Researcher: The target is a bacterial cyclic nucleotide-binding domain-containing protein: MADPVEYEMLKEAALFKTLTDAELDIVAKKVFLKPYKKGSTLFVEGMPGEVLYLVIEGSIDIIKKTKEGDKVIASLGKGEIVGEMSIIDSGARTASGKTGEDSKLIVVTKNSFSEILDSDPAIAAKILMTLLRMINRRLRVTDKKFEQ

The starting nanobody, numbered sequentially like the target, is: QVQLVESGGGLVQAGGSLRLACIASGRFFSTIPMAWFRQAPGKEREFVAAISFFRGEEYYGESVKGRFTISRDNAKNTVYLQMNRLKPEDTAVYFCAAEAWVYVGGGWIILEVFWGQGTQVTVSS

Predicted structure:
């Protein structure tokens, strides 16, 4: 069980914002806020994606291998998510992720989410709807960048 | 902390087989995906094969598909790579990688990626 401060951070996280207190109590058994030091490698390009991360504090650098070596192609800050497709679909990571500073991250494994889906499908539906809105928002931002 | 130790490398003639193993040991709670990568002299590290924790889904690089088979024994925290019909192009240092839940001070666990030190595979013509 998270301490009261950690519980309140989970409660206010974008991913769980639509859950009632009772629903969050169920989710908090499977999902935790975790501290990471700067430079921690969270995932590597090519490995199976089985984990979603949500940034509560700090940042995650997204790193892509290029002809000229590794390049940071994005930096995700507070409220941003990486690996949402790991919960929804099967596939290899298309980039690597490393913390850009000391961070606190919410960590959701595909296995933990699958257990929630089996036991509490209404909760899983709320989480999936939030993920869908986040994906849709990314697509709109990407379209704007190409129009410029 | 977690240590990944590879074994089973060596010298083999083209057409031969080798089986690599990678054992995760030390202070950790569990592993999630485990994978093999390789790096030939003068080349960048490349993905070889991986196996997921969720349903044990197997992933292969195009150059090894049909020749290599990945498997794991979760009770032993070990991943295996069966390499058949080896070619000189398969010569490389093979590295194990894993995402693992590890203990940190104060009773906390975190999820991070760890690498082994590698094992040499040399395929002669």
């Amino acid at each position: 069980m998270a301490d009261p401060v950690e519980y309140e951070m989970l409660k206010e996280a974008a991913l769980f914002k639509t859950l009632t207190d009772a629903e969050l109590d169920i989710v908090a058994k499977k999902v935790f806020l975790k501290p990471y030091k700067k430079g921690s490698t969270l995932f590597v390009e090519g490995m199976p994606g089985e984990v979603l991360y949500l940034v509560i504090e700090g940042s995650i650098d997204i790193i892509k291998k290029t002809k000229e070596g590794d390049k940071v192609i994005a930096s995700l800050g507070k409220g941003e998510i990486v690996g949402e497709m790991s919960i929804i679909d099967s596939g290899a990571r298309t980039a690597s992720g490393k913390t850009g500073e000391d961070s606190k991250l919410i960590v959701v494994t595909k296995n933990s989410f699958s257990e929630i889906l089996d036991s509490d499908p209404a909760i899983a539906a709320k989480i999936l709807m939030t993920l869908l809105r986040m994906i849709n928002r990314r697509l709109r931002v990407t379209d704007k960048k190409f129009e410029q | 902390q977690v240590q990944l130790v590879e074994s089973g490398g060596g010298l083999v003639q083209a057409g031969g087989s080798l089986r690599l193993a990678c054992i995760a040991s030390g202070r950790f709670f569990s592993t999630i995906p485990m994978a093999w990568f390789r790096q030939a002299p003068g080349k960048e590290r490349e993905f070889v094969a991986a196996i997921s924790f969720f349903r044990g889904e197997e992933y292969y690089g195009e150059s090894v598909k049909g020749r290599f088979t990945i498997s794991r024994d979760n009770a032993k925290n070990t991943v295996y790579l069966q390499m058949n019909r080896l070619k000189p192009e398969d010569t490389a240092v093979y590295f194990c990688a894993a995402e693992a839940w590890v203990y940190v001070g104060g009773g906390w666990i975190i999820l991070e990626v760890f690498w082994g030190q590698g094992t040499q595979v040399t395929v002669s013509s």

Modeller: All structures and binding effects discussed here are computed predictions, not measurements.

Researcher: The first variant pairs Ala50→Met with Trp101→Tyr in the binder. The original residues touch target Pro48 and Val107, respectively. What happens?

Modeller: It comes out far behind in the prediction, with no reliable bound arrangement. Methionine may crowd Pro48, but either edit could be responsible.

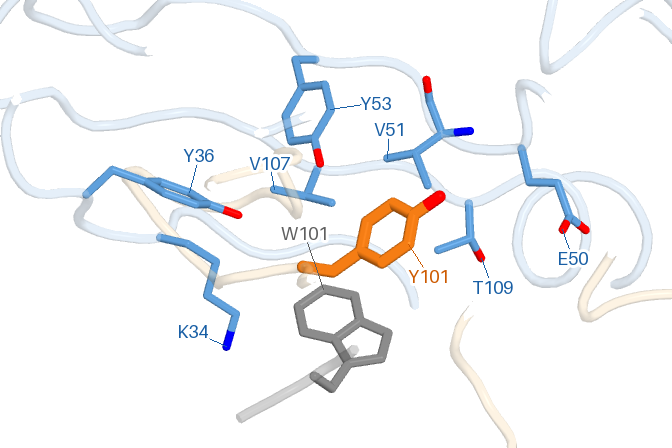
Trp101→Tyr overlaid on the earlier pose near target Val107, with the old side chain gray, the new orange and target residues blue. Throughout, dashed lines are the polar contacts of just the one model drawn; only those that persist from model to model count as bonds in the text.

Researcher: What about Ala35→Val with Ala97→Leu? Ala35 rests against target Met47, which Ala97 only grazes.

Modeller: The pair is predicted to impair binding severely. The binder cannot be placed confidently, perhaps because space around Met47 is tight.

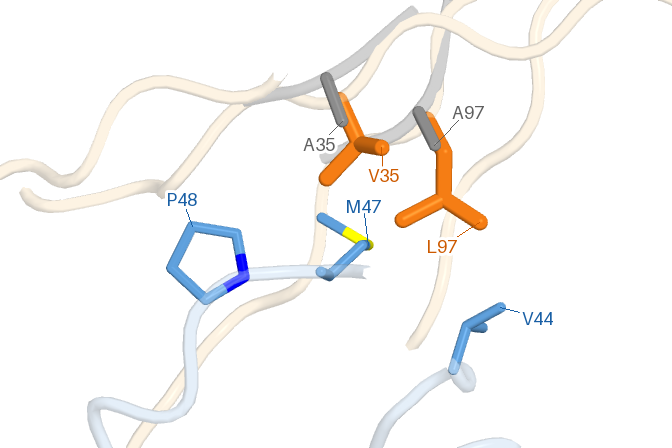
Ala35→Val and Ala97→Leu overlaid on the earlier pose near target Val44, Met47 and Pro48.

Researcher: And Ala50→Gly, removing the CDR2 methyl group that meets target Pro48?

Modeller: That is predicted to boost binding greatly and becomes the working design. Glycine hardly touches Pro48; the extra room or backbone freedom may help that target loop settle.

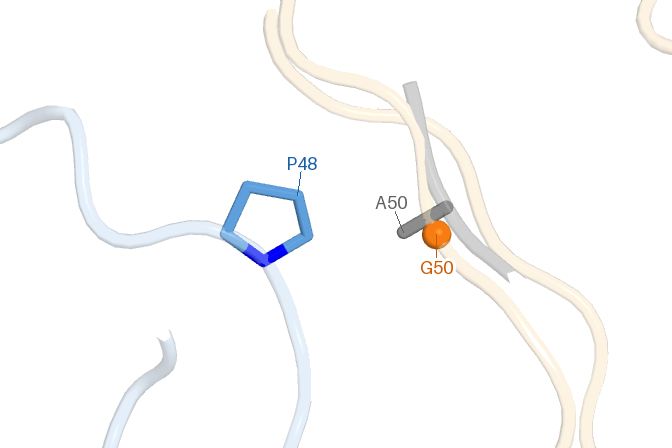
Ala50→Gly beside target Pro48.

Researcher: In CDR3, Glu112 hydrogen-bonds to target Ser40. How does Glu112→Leu fare?

Modeller: Predicted binding is essentially unchanged, so glutamate stays. Leucine lies against target Tyr36 and Ser40, and binder Glu44 meets target Lys65. Packing may offset the lost bond.

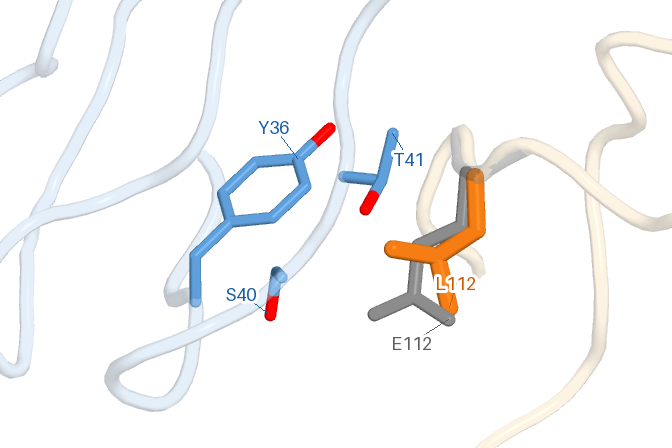
Glu112→Leu near target Tyr36, Ser40 and Thr41.

Researcher: Suppose Glu112→Lys comes with Ile110→Gly, where isoleucine leans on target Tyr36?

Modeller: This variant falls far behind in the prediction. Lysine finds no steady partner and glycine only brushes target Lys34 and Tyr36, although binder Trp108 gains contact with Lys34. Lost packing or the reversed charge could explain it.

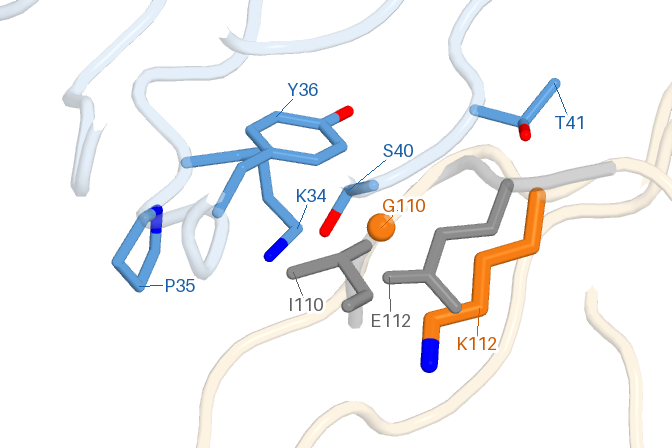
Ile110→Gly and Glu112→Lys near target Lys34, Tyr36 and Ser40.

Researcher: In CDR2, Phe53 touches target Asn111 and makes a backbone hydrogen bond with target Glu50. What does Phe53→Leu do?

Modeller: It comes out about level and is not kept. The backbone bond survives without the Asn111 contact, suggesting that contact matters little.

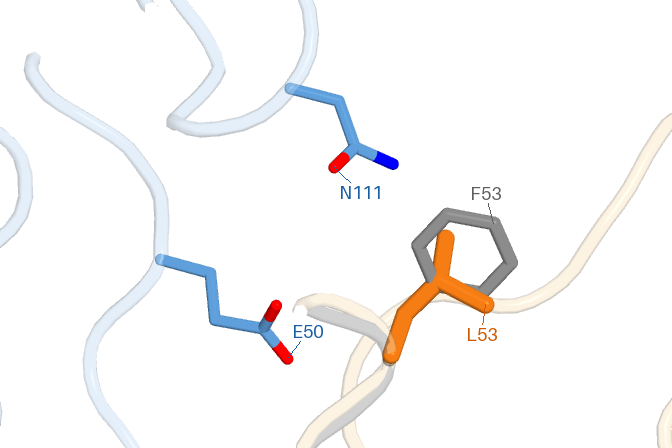
Phe53→Leu near target Glu50 and Asn111.

Researcher: How about Met34→Ile in CDR1, where methionine scarcely reaches target Met47?

Modeller: It is predicted to diminish binding sharply, and no trustworthy pose emerges. The contacts do not explain this; a branched side chain might disturb the nanobody's own core.

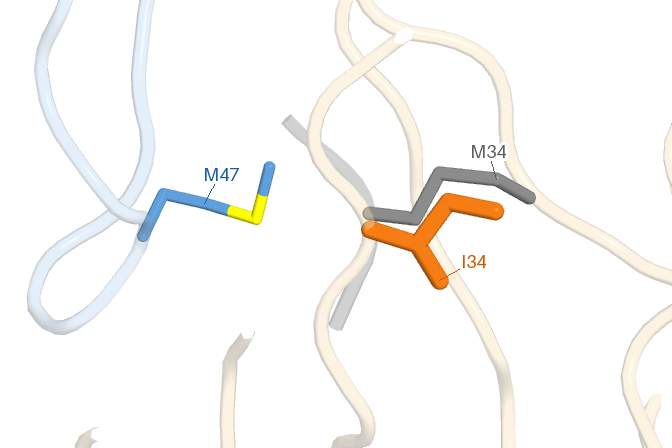
Met34→Ile near target Met47.

Researcher: Back at Phe53, beside target Glu50 and Asn111, what about Phe53→Trp?

Modeller: The prediction barely moves, and phenylalanine stays. Tryptophan keeps both the backbone bond and the Asn111 contact, so its larger ring apparently adds little.

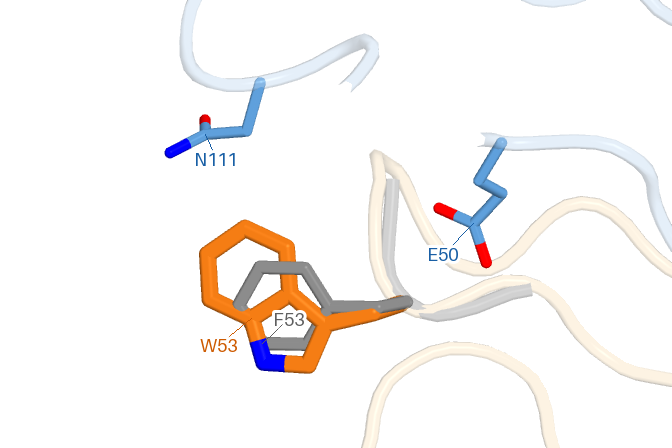
Phe53→Trp near target Glu50 and Asn111.

Researcher: And Glu112→Phe, replacing the hydrogen-bond partner of target Ser40 with a ring?

Modeller: That comes out far behind, without a dependable pose. Since leucine is tolerated, the ring's bulk or shape is a likelier cause than the missing bond.

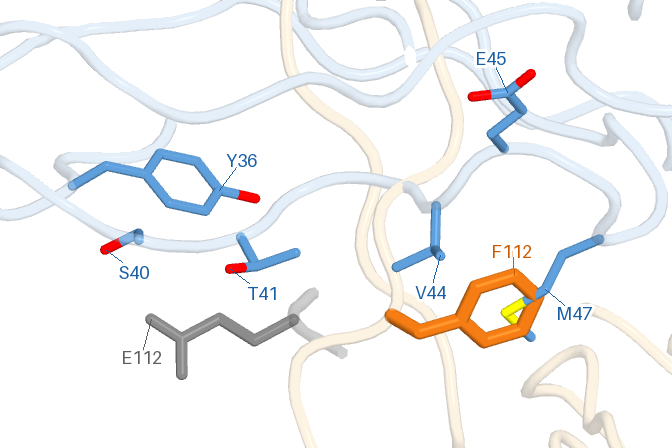
Glu112→Phe overlaid on the earlier pose near target Tyr36, Ser40 and Thr41.

Researcher: What of Ile51→Ser with Phe53→Ile? Ile51 skims target Pro48, while Phe53 meets target Glu50 and Asn111.

Modeller: Together they are predicted to impair binding. Serine still skims Pro48, Ile53 keeps the backbone bond but loses Asn111, and binder Glu44 reaches target Lys65. These contacts explain little; either edit might alter the shape of CDR2.

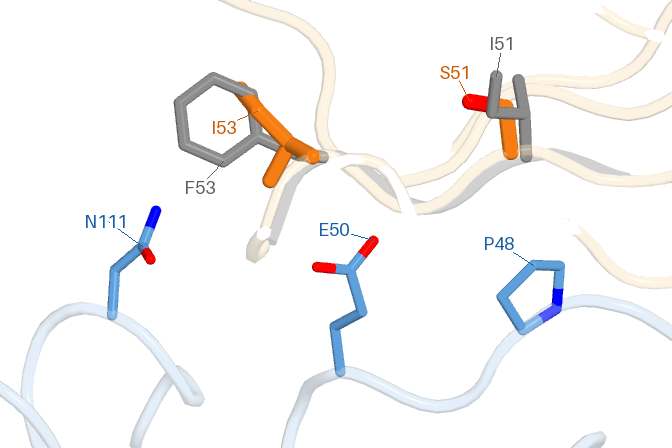
Ile51→Ser and Phe53→Ile near target Pro48, Glu50 and Asn111.

Researcher: Consider Ser52→Phe with Phe54→Tyr. Ser52 touches target Pro48 and Glu50; Phe54 has a backbone bond to Glu50 and covers target helix residues Lys110, Asn111 and Ser114.

Modeller: The prediction puts this far behind, with no convincing placement. A ring may not fit at position 52, though the tyrosine's effect cannot be separated.

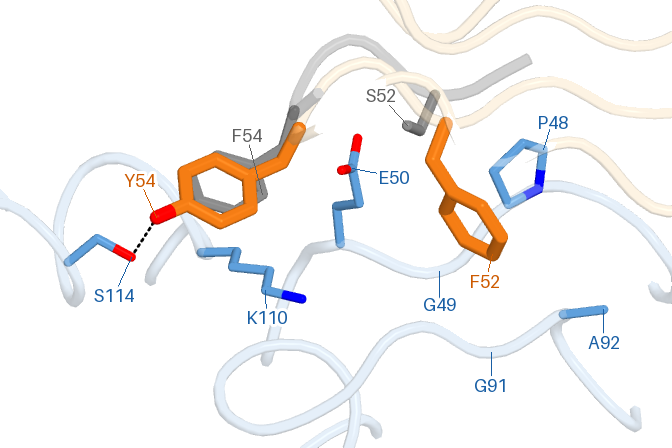
Ser52→Phe and Phe54→Tyr near target Pro48, Glu50, Lys110 and Ser114.

Researcher: What about Pro33→Val with Trp108→Leu? In the working design, Pro33 contacts target Met47 and Pro48, and Trp108 contacts target Glu6.

Modeller: The pair is predicted to improve binding and joins Gly50 in the working design. Val33 keeps proline's contacts and adds target Glu50, while Leu108 rests on target Pro35. Binder Ser52 now hydrogen-bonds to Glu50, as Phe53 and Phe54 lose their backbone bonds to it. Framework Glu44 and Phe47 gain contact with target Lys65 and Met47, respectively. The loops may seat better, but neither edit can be credited alone.

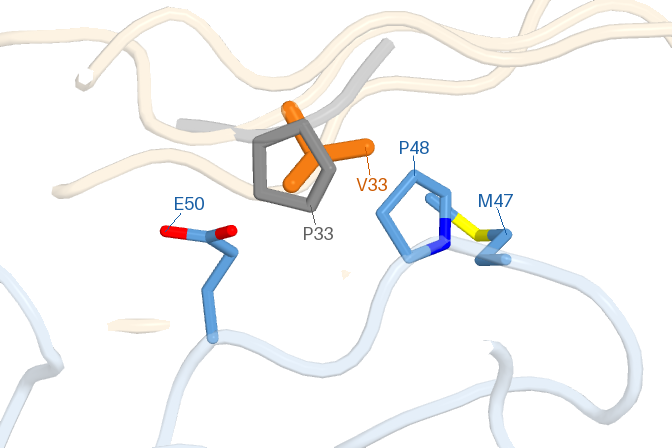
Pro33→Val near target Met47, Pro48 and Glu50.

Researcher: And Ser52→Val with Leu111→Phe? Serine has that Glu50 bond; Leu111 touches target Val51 and makes a backbone bond with target Tyr36.

Modeller: They are predicted to diminish binding greatly. Phe111 adds target Tyr53 and Val107, but Val52 meets Pro48 and Glu50 without a hydrogen bond. Binder Phe54 leaves target Lys110 and Ser114, and binder Glu57 loses its bond to target Ser90. Binder Arg55 forms a salt bridge with Glu50 but approaches positively charged Lys110. Disruption of CDR2 probably outweighs the added packing.

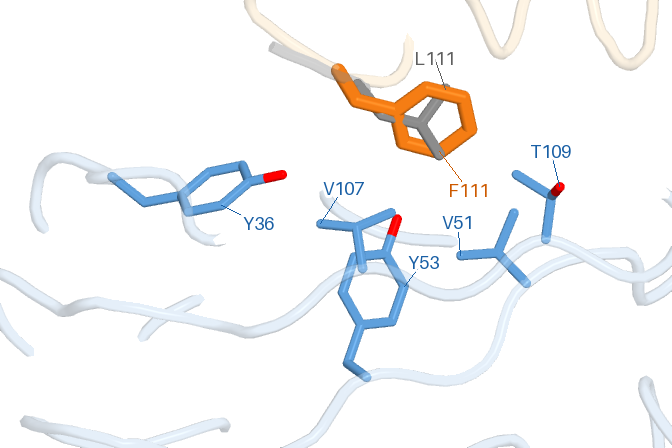
Leu111→Phe near target Tyr36, Val51, Tyr53 and Val107.

Researcher: How do Val33→Leu and Ser52→Leu fare? Both current residues contact target Glu50, and valine also touches Met47 and Pro48.

Modeller: They come out behind in the prediction. Leu33 loses Glu50, Leu52 touches it without bonding, and binder Phe54 loses its helix contacts. The added bulk may displace CDR2.

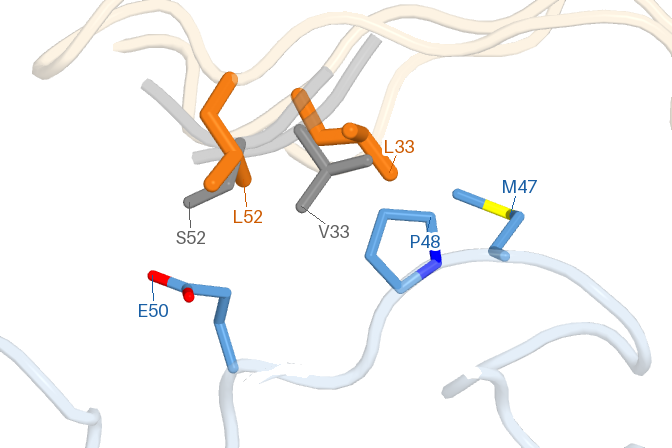
Val33→Leu and Ser52→Leu near target Met47, Pro48 and Glu50.

Researcher: What does Ser52→Arg do, putting a positive charge where serine bonds to target Glu50?

Modeller: It is predicted to impair binding heavily. Arginine forms a salt bridge with Glu50 and bonds to target Ser90, but sits near target Lys110, another positive charge. Binder Glu57 loses Ser90, and Phe54 loses target Lys110 and Ser114. Small size seems to matter more here than charge pairing.

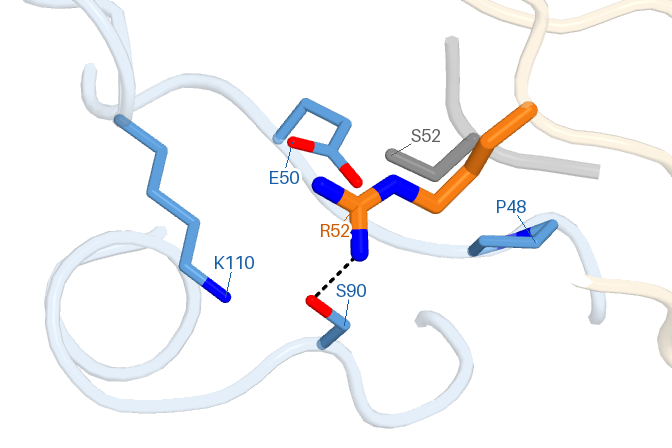
Ser52→Arg near target Glu50, Ser90 and Lys110.

Researcher: And Phe54→Leu, where the ring spans target Lys110, Asn111 and Ser114?

Modeller: The prediction places it behind the working design. Leucine retains only Asn111, suggesting that the broad ring covers the helix better.

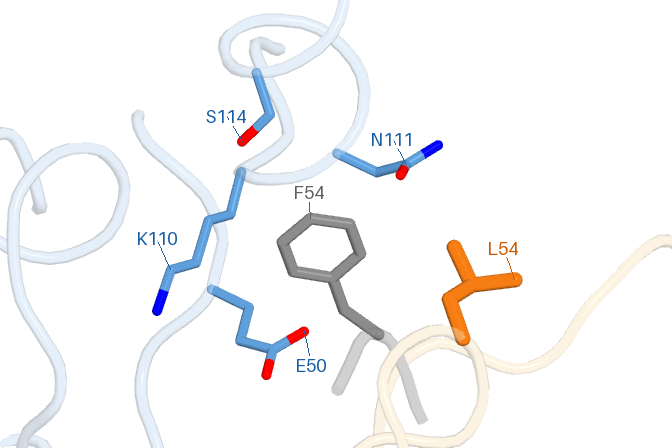
Phe54→Leu near target Lys110, Asn111 and Ser114.

Researcher: In CDR3, Val113 touches target Thr41 and Val44, pairing backbones with Thr41. What about Val113→Leu?

Modeller: That edit is predicted to diminish binding steeply. Leucine touches Thr41 and target Met47 but loses Val44 and the backbone bond. Binder Trp101 and Ile110 gain target Thr109 and Lys34, respectively, while binder Glu44 loses target Lys65. The longer side chain may pry the paired backbones apart.

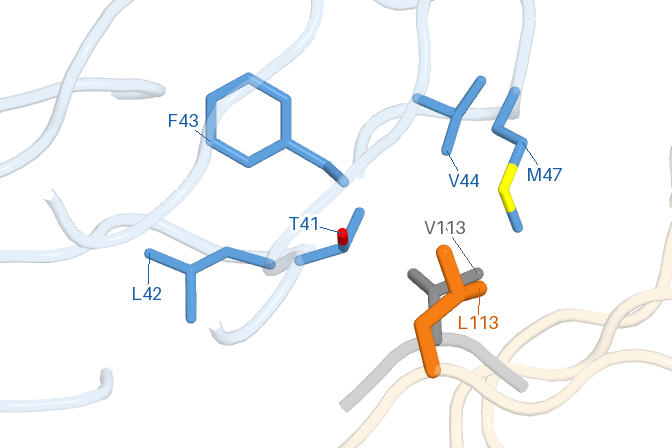
Val113→Leu near target Thr41, Val44 and Met47.

Researcher: What happens with Gly50→Tyr, where glycine just grazes target Pro48?

Modeller: It lands far behind in the prediction. Tyrosine contacts Pro48 and bonds to target Ser90, and binder Glu99 bonds to the backbone of target Glu50. However, binder Val33 loses target Met47 and Pro48, and binder Phe37 shifts from target Val44 to Gly46. The ring probably wedges this target loop out of place.

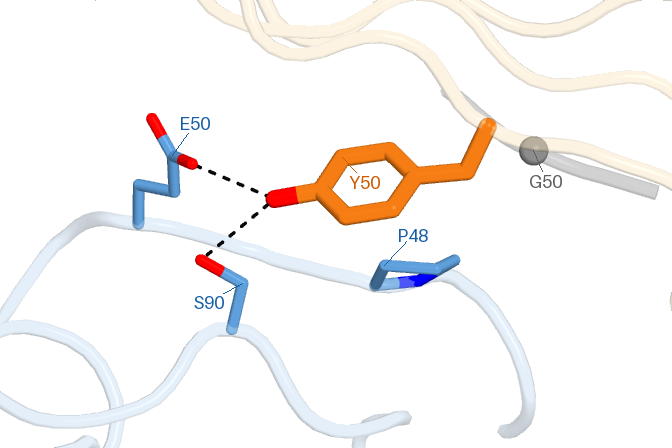
Gly50→Tyr near target Pro48, Glu50 and Ser90.

Researcher: Which design is best overall?

Modeller: The one carrying Pro33→Val, Ala50→Gly and Trp108→Leu, which comes out far ahead of the start with a confidently predicted interface: QVQLVESGGGLVQAGGSLRLACIASGRFFSTIVMAWFRQAPGKEREFVAGISFFRGEEYYGESVKGRFTISRDNAKNTVYLQMNRLKPEDTAVYFCAAEAWVYVGGGLIILEVFWGQGTQVTVSS

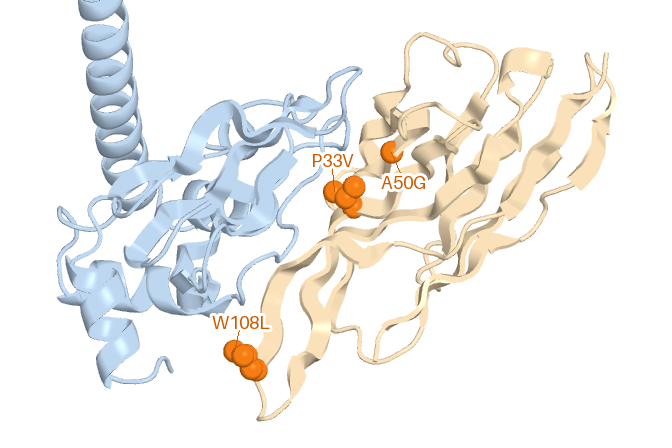
The final complex, with the target pale blue, the binder pale orange and side chains changed from the start as orange spheres.

Researcher: What does this target want from a binder?

Modeller: The predictions favor a nonpolar cradle for the target loop from Val44 to Pro48, formed by binder Val33, Ala35, Phe37, Phe47, Tyr59 and Trp115, with Gly50 leaving room. In CDR2, they favor small, polar Ser52 at target Glu50 and aromatic Phe54 against the helix.

In CDR3, Ile109, Leu111 and compact Val113 make backbone bonds with target Lys34, Tyr36 and Thr41, while binder Trp101, Leu108 and Ile110 supply nonpolar packing. Binder position 53 tolerates leucine or tryptophan, and 112 tolerates leucine.

The predictions argue against bulk at binder positions 50 and 52, isoleucine at 34, phenylalanine at 112, leucine at 54 or 113, and enlarging 35 and 97 together. Even a new salt bridge or hydrogen bond can be a poor trade when it displaces the packing around it.